The target is a DUF2249 domain-containing protein from Actinomycetota.

Target sequence: MSDATPIPLPESRGCGCSTPATGVPELDARLLPRAVRHAAVLGAFDAVPAGGALDLVTPHRPTPLLRQIAAKLDGQVSVVELEHGADEWRGRITREAVAG

Starting nanobody, numbered sequentially along the chain: QVQLQESGGGLVQAGGSLRLSCAVSGSFRSILATDWYRQAPGKQRELVASLEGPDDTEYADSVKGRFTITRDNAKNTVYLQMNSLKPEDTAVYYCHAMIEKPGPHYRLKFYWGQGTQVTVSS

Here is the predicted structure of the unmutated complex.
């Protein structure tokens, strides 16, 4: 073999093409003090751009909070439940890009 | 596709009663939570009543004791029984629902009805 064996790039693409698939931020509300939890989640979601998403982790399905977000955005959100176990609920909350 | 259709609104004299209905139709796995909102002219939409699960209800202070939210699971229909109506109850009433969609993933979507007018004459 030649002295310089080409070392292939470690990543498959070498570009930012995979960033949208790997860039969903996560907020573990279980780590937040109870007194500020609701406001912190709403504030974090306000920073999510249209078409973006936030992964939220809570002890159980946060139905009151999800309804508040949906009502605030006139239903322009959707949720994929990634896990709903006994002590962990994980949902991907997407801010819809187009008013429906 | 999921649709929420309100009905039962209309003109009623003060002290009267109406029952609003919200029929949920389309492709869905379950209705996880339902709400009734109302919006009077020039005012913000406000929560009137909410129902999560069989017995978990919540009401705005202004309607407690007069309004009752219920659900008929067999008909996928949510009701708002409105008694002792007052002119201040005049508004467009909207049904809002958190719906679990069918499929291999647990997807939740939120839907509004188109609204039904309630007018209470003095």
């Amino acid at each position: 073999m030649s002295d310089a064996t080409p070392i292939p790039l470690p990543e498959s693409r070498g570009c930012g093409c995979s960033t949208p698939a790997t860039g969903v931020p996560e907020l573990d509300a279980r780590l937040l003090p109870r007194a500020v939890r609701h406001a912190a989640v709403l504030g974090a979601f306000d920073a999510v751009p249209a078409g973006g998403a936030l992964d939220l982790v809570t002890p159980h399905r946060p139905t009151p909070l999800l309804r508040q977000i949906a009502a605030k955005l006139d239903g322009q959100v959707s949720v994929v439940e990634l896990e709903h176990g006994a002590d962990e609920w994980r949902g991907r909350i997407t801010r819809e890009a187009v008013a429906g | 596709q999921v649709q929420l259709q309100e009905s039962g609104g209309g003109l009623v004299q003060a002290g009267g009663s109406l029952r609003l209905s919200c029929a949920v139709s389309g492709s869905f796995r379950s209705i996880l939570a339902t709400d009734w909102y109302r919006q009077a002219p020039g005012k913000q939409r406000e929560l009137v009543a909410s129902l999560e699960g069989p017995d978990d209800t919540e009401y705005a202070d202004s309607v407690k004791g007069r309004f009752t939210i219920t659900r008929d699971n067999a008909k996928n229909t949510v009701y708002l029984q409105m008694n002792s109506l007052k002119p201040e109850d005049t508004a467009v009433y909207y049904c809002h629902a958190m719906i679990e969609k069918p499929g291999p993933h647990y997807r939740l979507k939120f839907y509004w009805g188109q609204g039904t007018q309630v007018t209470v004459s003095s």

Every structure here, and every gain, loss or tie in binding, is a computed estimate and not a measurement.

Do the binder mutations L32W, D35G and L51Y together raise predicted binding? They don't; they lower it sharply against the reference, the best design so far, which for now is the starting nanobody. In the reference, D35 in CDR1 forms a salt bridge with the target's R67, while L32 in CDR1 and L51 in CDR2 only graze the target's R61 and R67, respectively. The new design has no reliable pose. Glycine gives up the charge pair and the aromatic rings may be too bulky, but their effects cannot be separated.

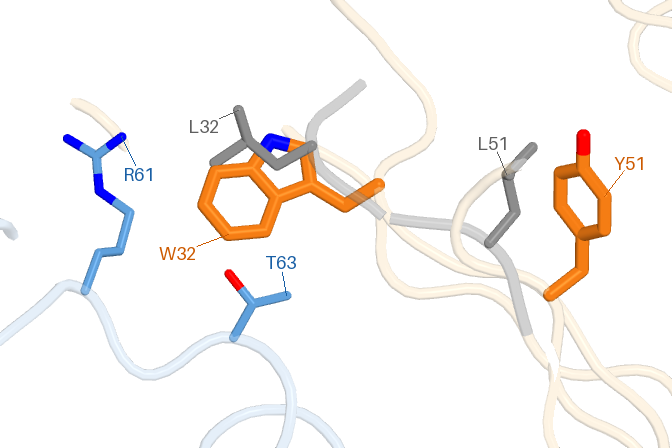
L32W and L51Y near the target's R61 and T63, with old side chains in gray, new ones in orange and target residues in blue. In every panel, a dashed line is a polar contact in that particular model; the text counts only contacts that most of the models share.

Does L32F alone make this nanobody a better predicted binder? No, a worse one. The leucine makes only slight contact with the target's R61, and with phenylalanine the complex is no longer modelled with confidence. So faint a contact does not explain the loss, though a rigid ring might disturb the shape of CDR1.

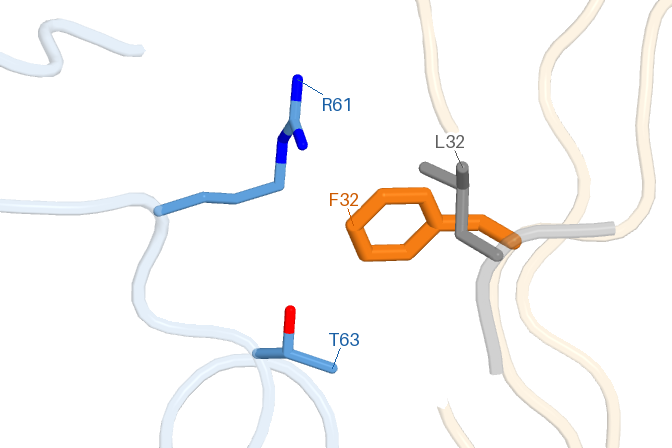
L32F beside the target's R61 and T63.

Do A33V, E52R and F110S make the binder bind the target better? No, it is predicted to bind worse, and its placement becomes uncertain. In the reference, A33 in CDR1 rests against the target's R67, and E52 in CDR2 hydrogen-bonds to the target's T63. F110 in CDR3 covers a nonpolar patch formed by the target's L66, A70, V77 and V79. Serine is probably too small and polar for that patch, and arginine at 52 brings positive charge near R67, but no single mutation can be blamed.

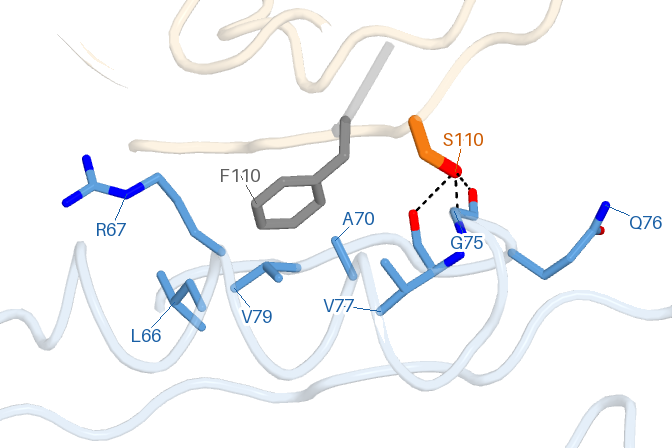
F110S with the target's L66, A70, V77 and V79.

Is the D35E design worse at binding the target than the reference? Yes, it is predicted to be worse. Glutamate keeps the salt bridge to the target's R67 and also lies against that arginine, so the contacts alone do not account for the drop. The longer, more flexible side chain may fit less comfortably where aspartate already reaches.

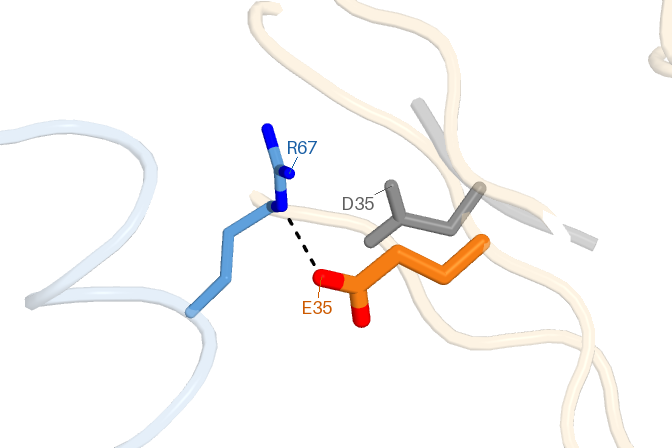
D35E next to the target's R67.

Would the design with L32V and Y106P bind more weakly than the reference, or more strongly? Probably neither; the predictions are roughly equal, and the reference stays. Valine brushes the target's R61 just as leucine does. Y106 in CDR3 makes a backbone hydrogen bond with the target's E81 and leans on E81 and H84, whereas proline only skims the target's V79, V80 and E81. The tyrosine ring therefore seems dispensable, unless the valine is making up for its loss.

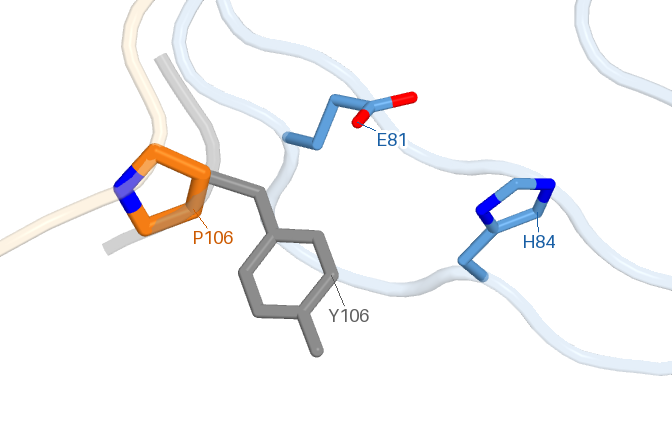
Y106P near the target's E81 and H84.

Are L51D, Y106M and F110L tolerated without loss of affinity? No, predicted affinity falls steeply, and no dependable pose emerges. Aspartate puts a charge at binder position 51, which has little contact with the target, and methionine replaces the ring beside the target's E81. Leucine keeps position 110 nonpolar but offers less surface to the target's L66, A70, V77 and V79. Any of these changes could contribute.

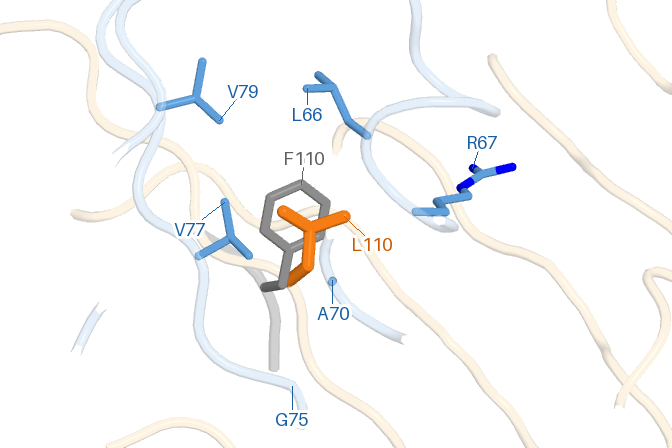
F110L among the target's L66, A70, V77 and V79.

Does E52A raise predicted binding? It doesn't; binding is flat, and the mutation is not kept. The binder's glutamate hydrogen-bonds to the target's T63 and sits against it, while alanine makes no lasting contact. That interaction apparently adds little, perhaps because water can satisfy these polar groups about as well.

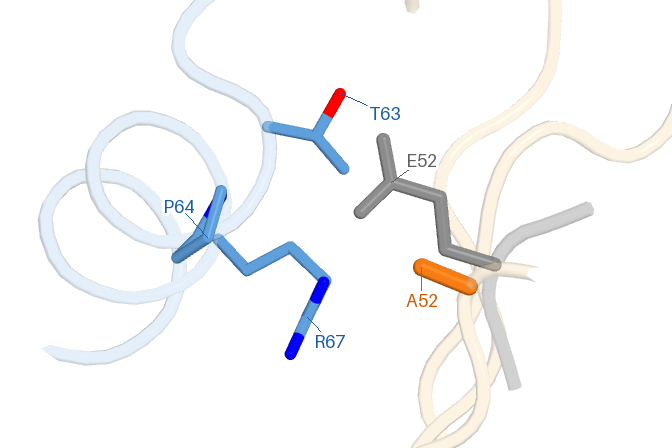
E52A near the target's T63, P64 and R67.

Do L51F and F110L make the nanobody a better predicted binder? No, a far worse one, with no trustworthy pose. The binder gains bulk at 51, where leucine hardly reaches the target's R67, and loses the ring that covers the target's nonpolar patch. Both designs containing F110L fare very poorly, but both also change L51, so the cause remains open.

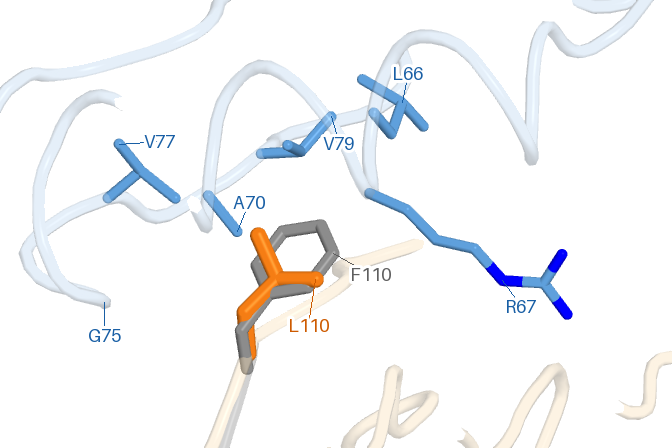
F110L facing the target's L66, A70, V77 and V79.

Does F110Y make the binder bind the target better? No, it is predicted to bind much worse, and the model cannot settle on a complex. The only addition is a hydroxyl on the ring that contacts the target's L66, A70, V77 and V79. These side chains offer no hydrogen-bond partner, so the hydroxyl may be buried unsatisfied or may simply lack room. This isolated mutation shows how sensitive the predictions are to position 110.

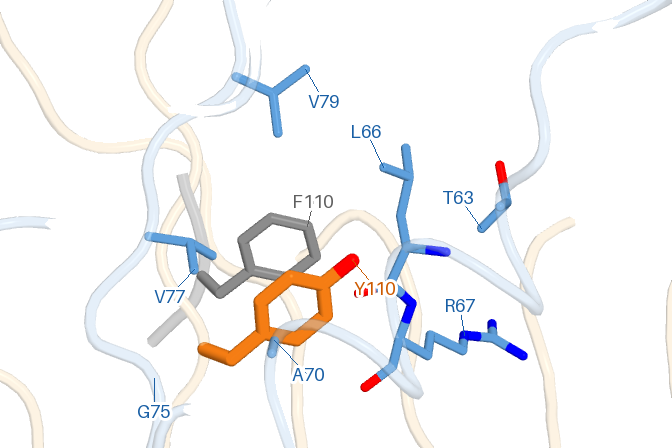
F110Y with the target's L66, R67, A70, V77 and V79.

Is the design with D35E, S50L and H96P worse at binding than the reference? Yes, far worse by prediction, and its pose is unreliable. In the reference, the binder's D35 pairs with the target's R67, S50 in CDR2 grazes R67, and H96 at the base of CDR3 lightly touches R67 and A70. D35E is already unfavorable alone. Proline may also disrupt the strand leading into CDR3, and leucine may crowd the arginine, though neither is tested separately.

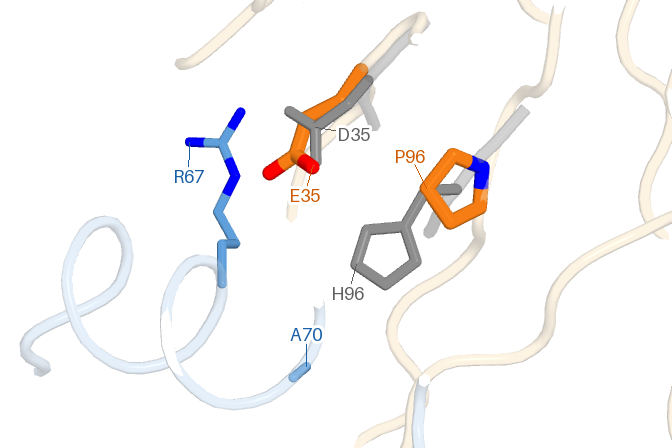
D35E and H96P, laid onto the reference pose, with the target's R67 and A70.

Would the Y106N design bind more weakly than the reference, or more strongly? More strongly, the prediction says, and it becomes the new reference. Asparagine keeps the backbone hydrogen bond and the packing with the target's E81, while giving up tyrosine's contact with the target's H84. No new contact explains the gain. A compact polar side chain may simply sit more easily beside the glutamate at this strand edge.

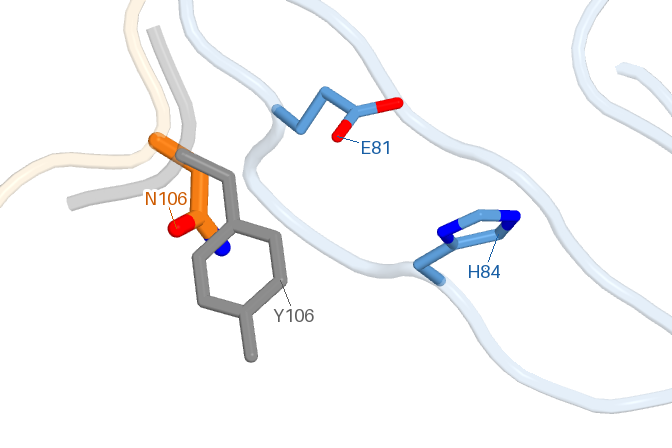
Y106N beside the target's E81 and H84.

Are D35R, L108K and F110D tolerated without loss of affinity? No, the predicted loss is large, and no credible pose remains. Arginine at 35 faces the like charge of the target's R67. Lysine replaces L108 in CDR3, which lies against the target's V79 and E81 and shares a backbone hydrogen bond with V79. Aspartate at 110 brings a charge to the nonpolar patch. Each looks chemically unfavorable, although their shares are unknown.

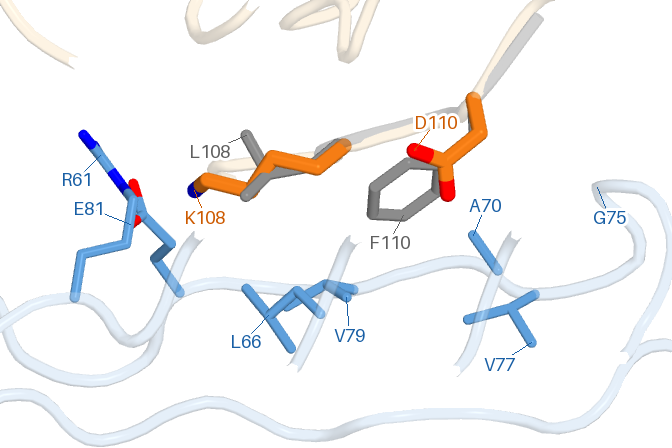
F110D and L108K, laid onto the reference pose, with the target's R61, L66, A70, V77, V79 and E81.

Does L108E raise predicted binding? It doesn't; it lowers it greatly. Glutamate keeps the backbone hydrogen bond to the target's V79 and gains a salt bridge with the target's R61, but loses leucine's packing on V79 and E81. The binder's N106 also loses its hold on E81, and its K109 loses a salt bridge with the target's E96. Stripping away nonpolar contact and placing an acid near E81 probably loosens this stretch of CDR3, at a cost the new charge pair cannot repay.

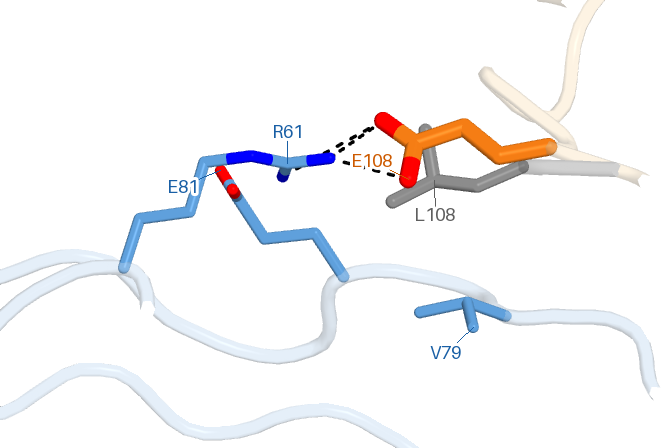
L108E with the target's R61, V79 and E81.

Do L32S and F110M make the nanobody a better predicted binder? No, a much worse one, which cannot be placed confidently on the target. Serine removes a nonpolar side chain that just reaches the target's R61. Methionine is hydrophobic, but its flexible chain may be a poor substitute for the flat ring against the target's L66, A70, V77 and V79. Either mutation could be responsible.

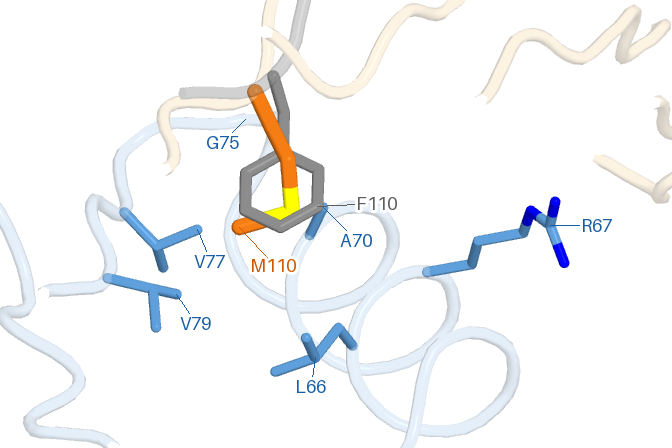
F110M near the target's L66, A70, V77 and V79.

Does S50E make the binder bind the target better? No, predicted binding stays about the same, so the reference keeps its serine. Where serine scarcely meets the target's R67, glutamate lies along it and forms a salt bridge. The binder's D35 already pairs with that arginine, so another acid may earn only enough to offset the cost of shedding its water.

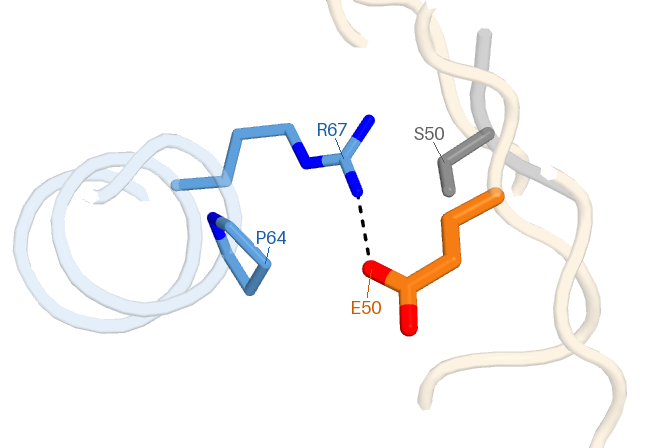
S50E beside the target's P64 and R67.

Is the design with D56R and L108F worse at binding than the reference? No, it is predicted to be better, and both mutations carry forward. Position 56 in CDR2 has no persistent target contact before or after. Phenylalanine at 108 preserves the backbone hydrogen bond to the target's V79 and the packing on V79 and E81, and extends to the target's R61. Elsewhere, the binder's E52 gains a salt bridge with the target's R67, its M98 settles against R67, and its H96 against the target's A71. The broader ring is a plausible source of the gain, but D56R may contribute indirectly.

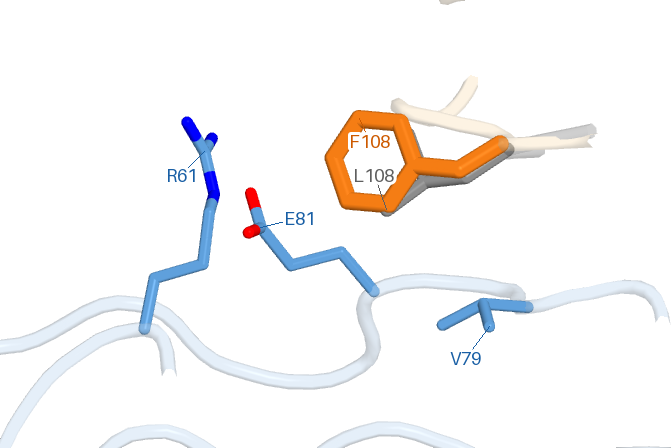
L108F with the target's R61, V79 and E81.

Would the N106P design bind more weakly than the reference, or more strongly? Probably neither; they are computed to be about equal, and asparagine stays. In this reference, N106 makes an extra hydrogen bond to the target's E81 besides the backbone one. Proline loses the extra bond but retains the packing and the backbone bond, presumably through its carbonyl, since it has no amide hydrogen. Backbone pairing seems to matter more here than a polar side chain.

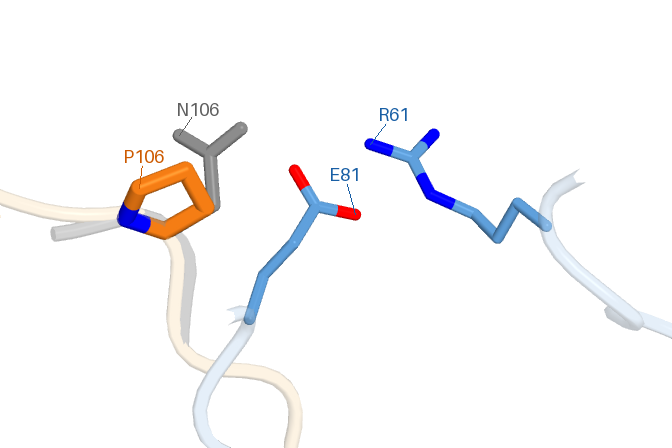
N106P near the target's R61 and E81.

Are H96R and N106S tolerated without loss of affinity? No, predicted affinity drops heavily. The binder's H96 rests on the target's A70 and A71, while arginine keeps only A70. Serine at 106 holds just the backbone bond to the target's E81, and the binder's framework W112 loses its contact with the target's D74. A long cation may sit badly on this helix near R67, but the lost packing at 106 could matter too.

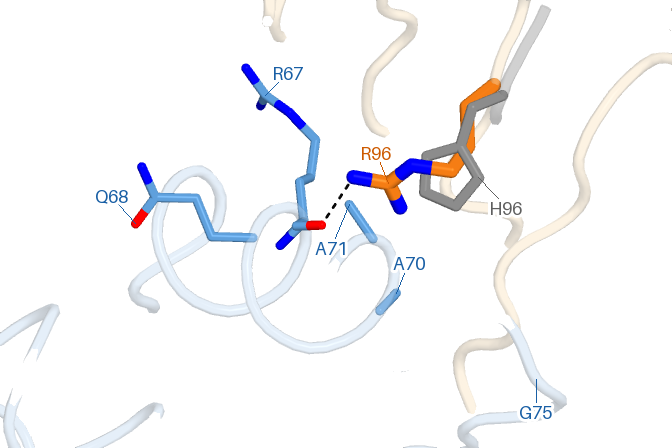
H96R beside the target's R67, A70 and A71.

Do T34V, K101V and R107T together raise predicted binding? They do, and this design becomes the reference. Neither position 34 in CDR1 nor 101 in CDR3 has steady target contact before or after, and threonine at 107 only brushes the target's V79 and V80, as arginine does. The contacts leave the gain unexplained. The new residues all suit extended backbones and the binder sheds positive charge, but these are only possible reasons, and no mutation can be singled out.

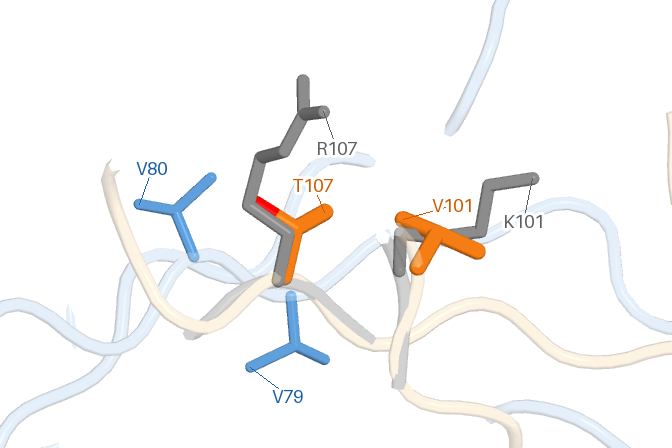
R107T and K101V, with the target's V79 and V80.

This last design is the best overall, predicted to bind far better than the start and with a confidently modelled interface. It carries T34V, D56R, K101V, Y106N, R107T and L108F.

Final sequence: QVQLQESGGGLVQAGGSLRLSCAVSGSFRSILAVDWYRQAPGKQRELVASLEGPDRTEYADSVKGRFTITRDNAKNTVYLQMNSLKPEDTAVYYCHAMIEVPGPHNTFKFYWGQGTQVTVSS

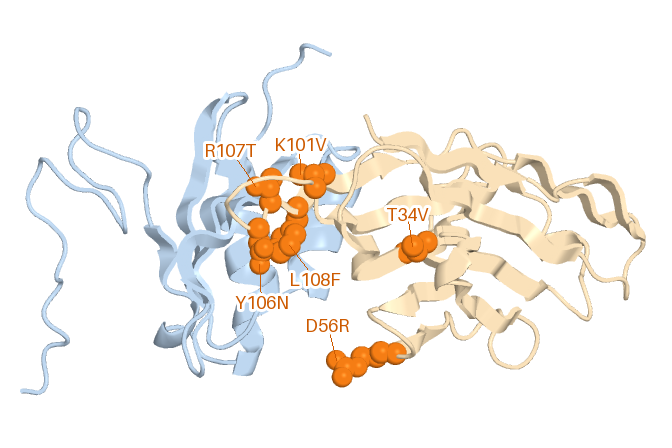
The whole final complex, with the target in pale blue, the binder in pale orange and side chains that differ from the start as orange spheres.

The predictions favor a binder whose CDR3 pairs backbone to backbone with the target's V79 and E81 while covering the neighboring nonpolar patch. They favor phenylalanine at binder position 110, against the target's L66, A70, V77 and V79; every design replacing it fares worse, even with tyrosine alone. Position 108 suits a large nonpolar side chain spanning the target's R61, V79 and E81, and 106 suits compact asparagine or proline.

On the target's helix, the predictions favor aspartate at binder position 35 to pair with R67, with further acids optional. The best design also retains H96 against the target's A70 and A71, and framework Y37 and W112 against A71, while its R45 pairs with the target's D74, though none of these is tested alone. The changes to avoid are a ring at 32, a longer acid at 35, a polar group at 110, and a salt bridge at 108 bought at the expense of packing.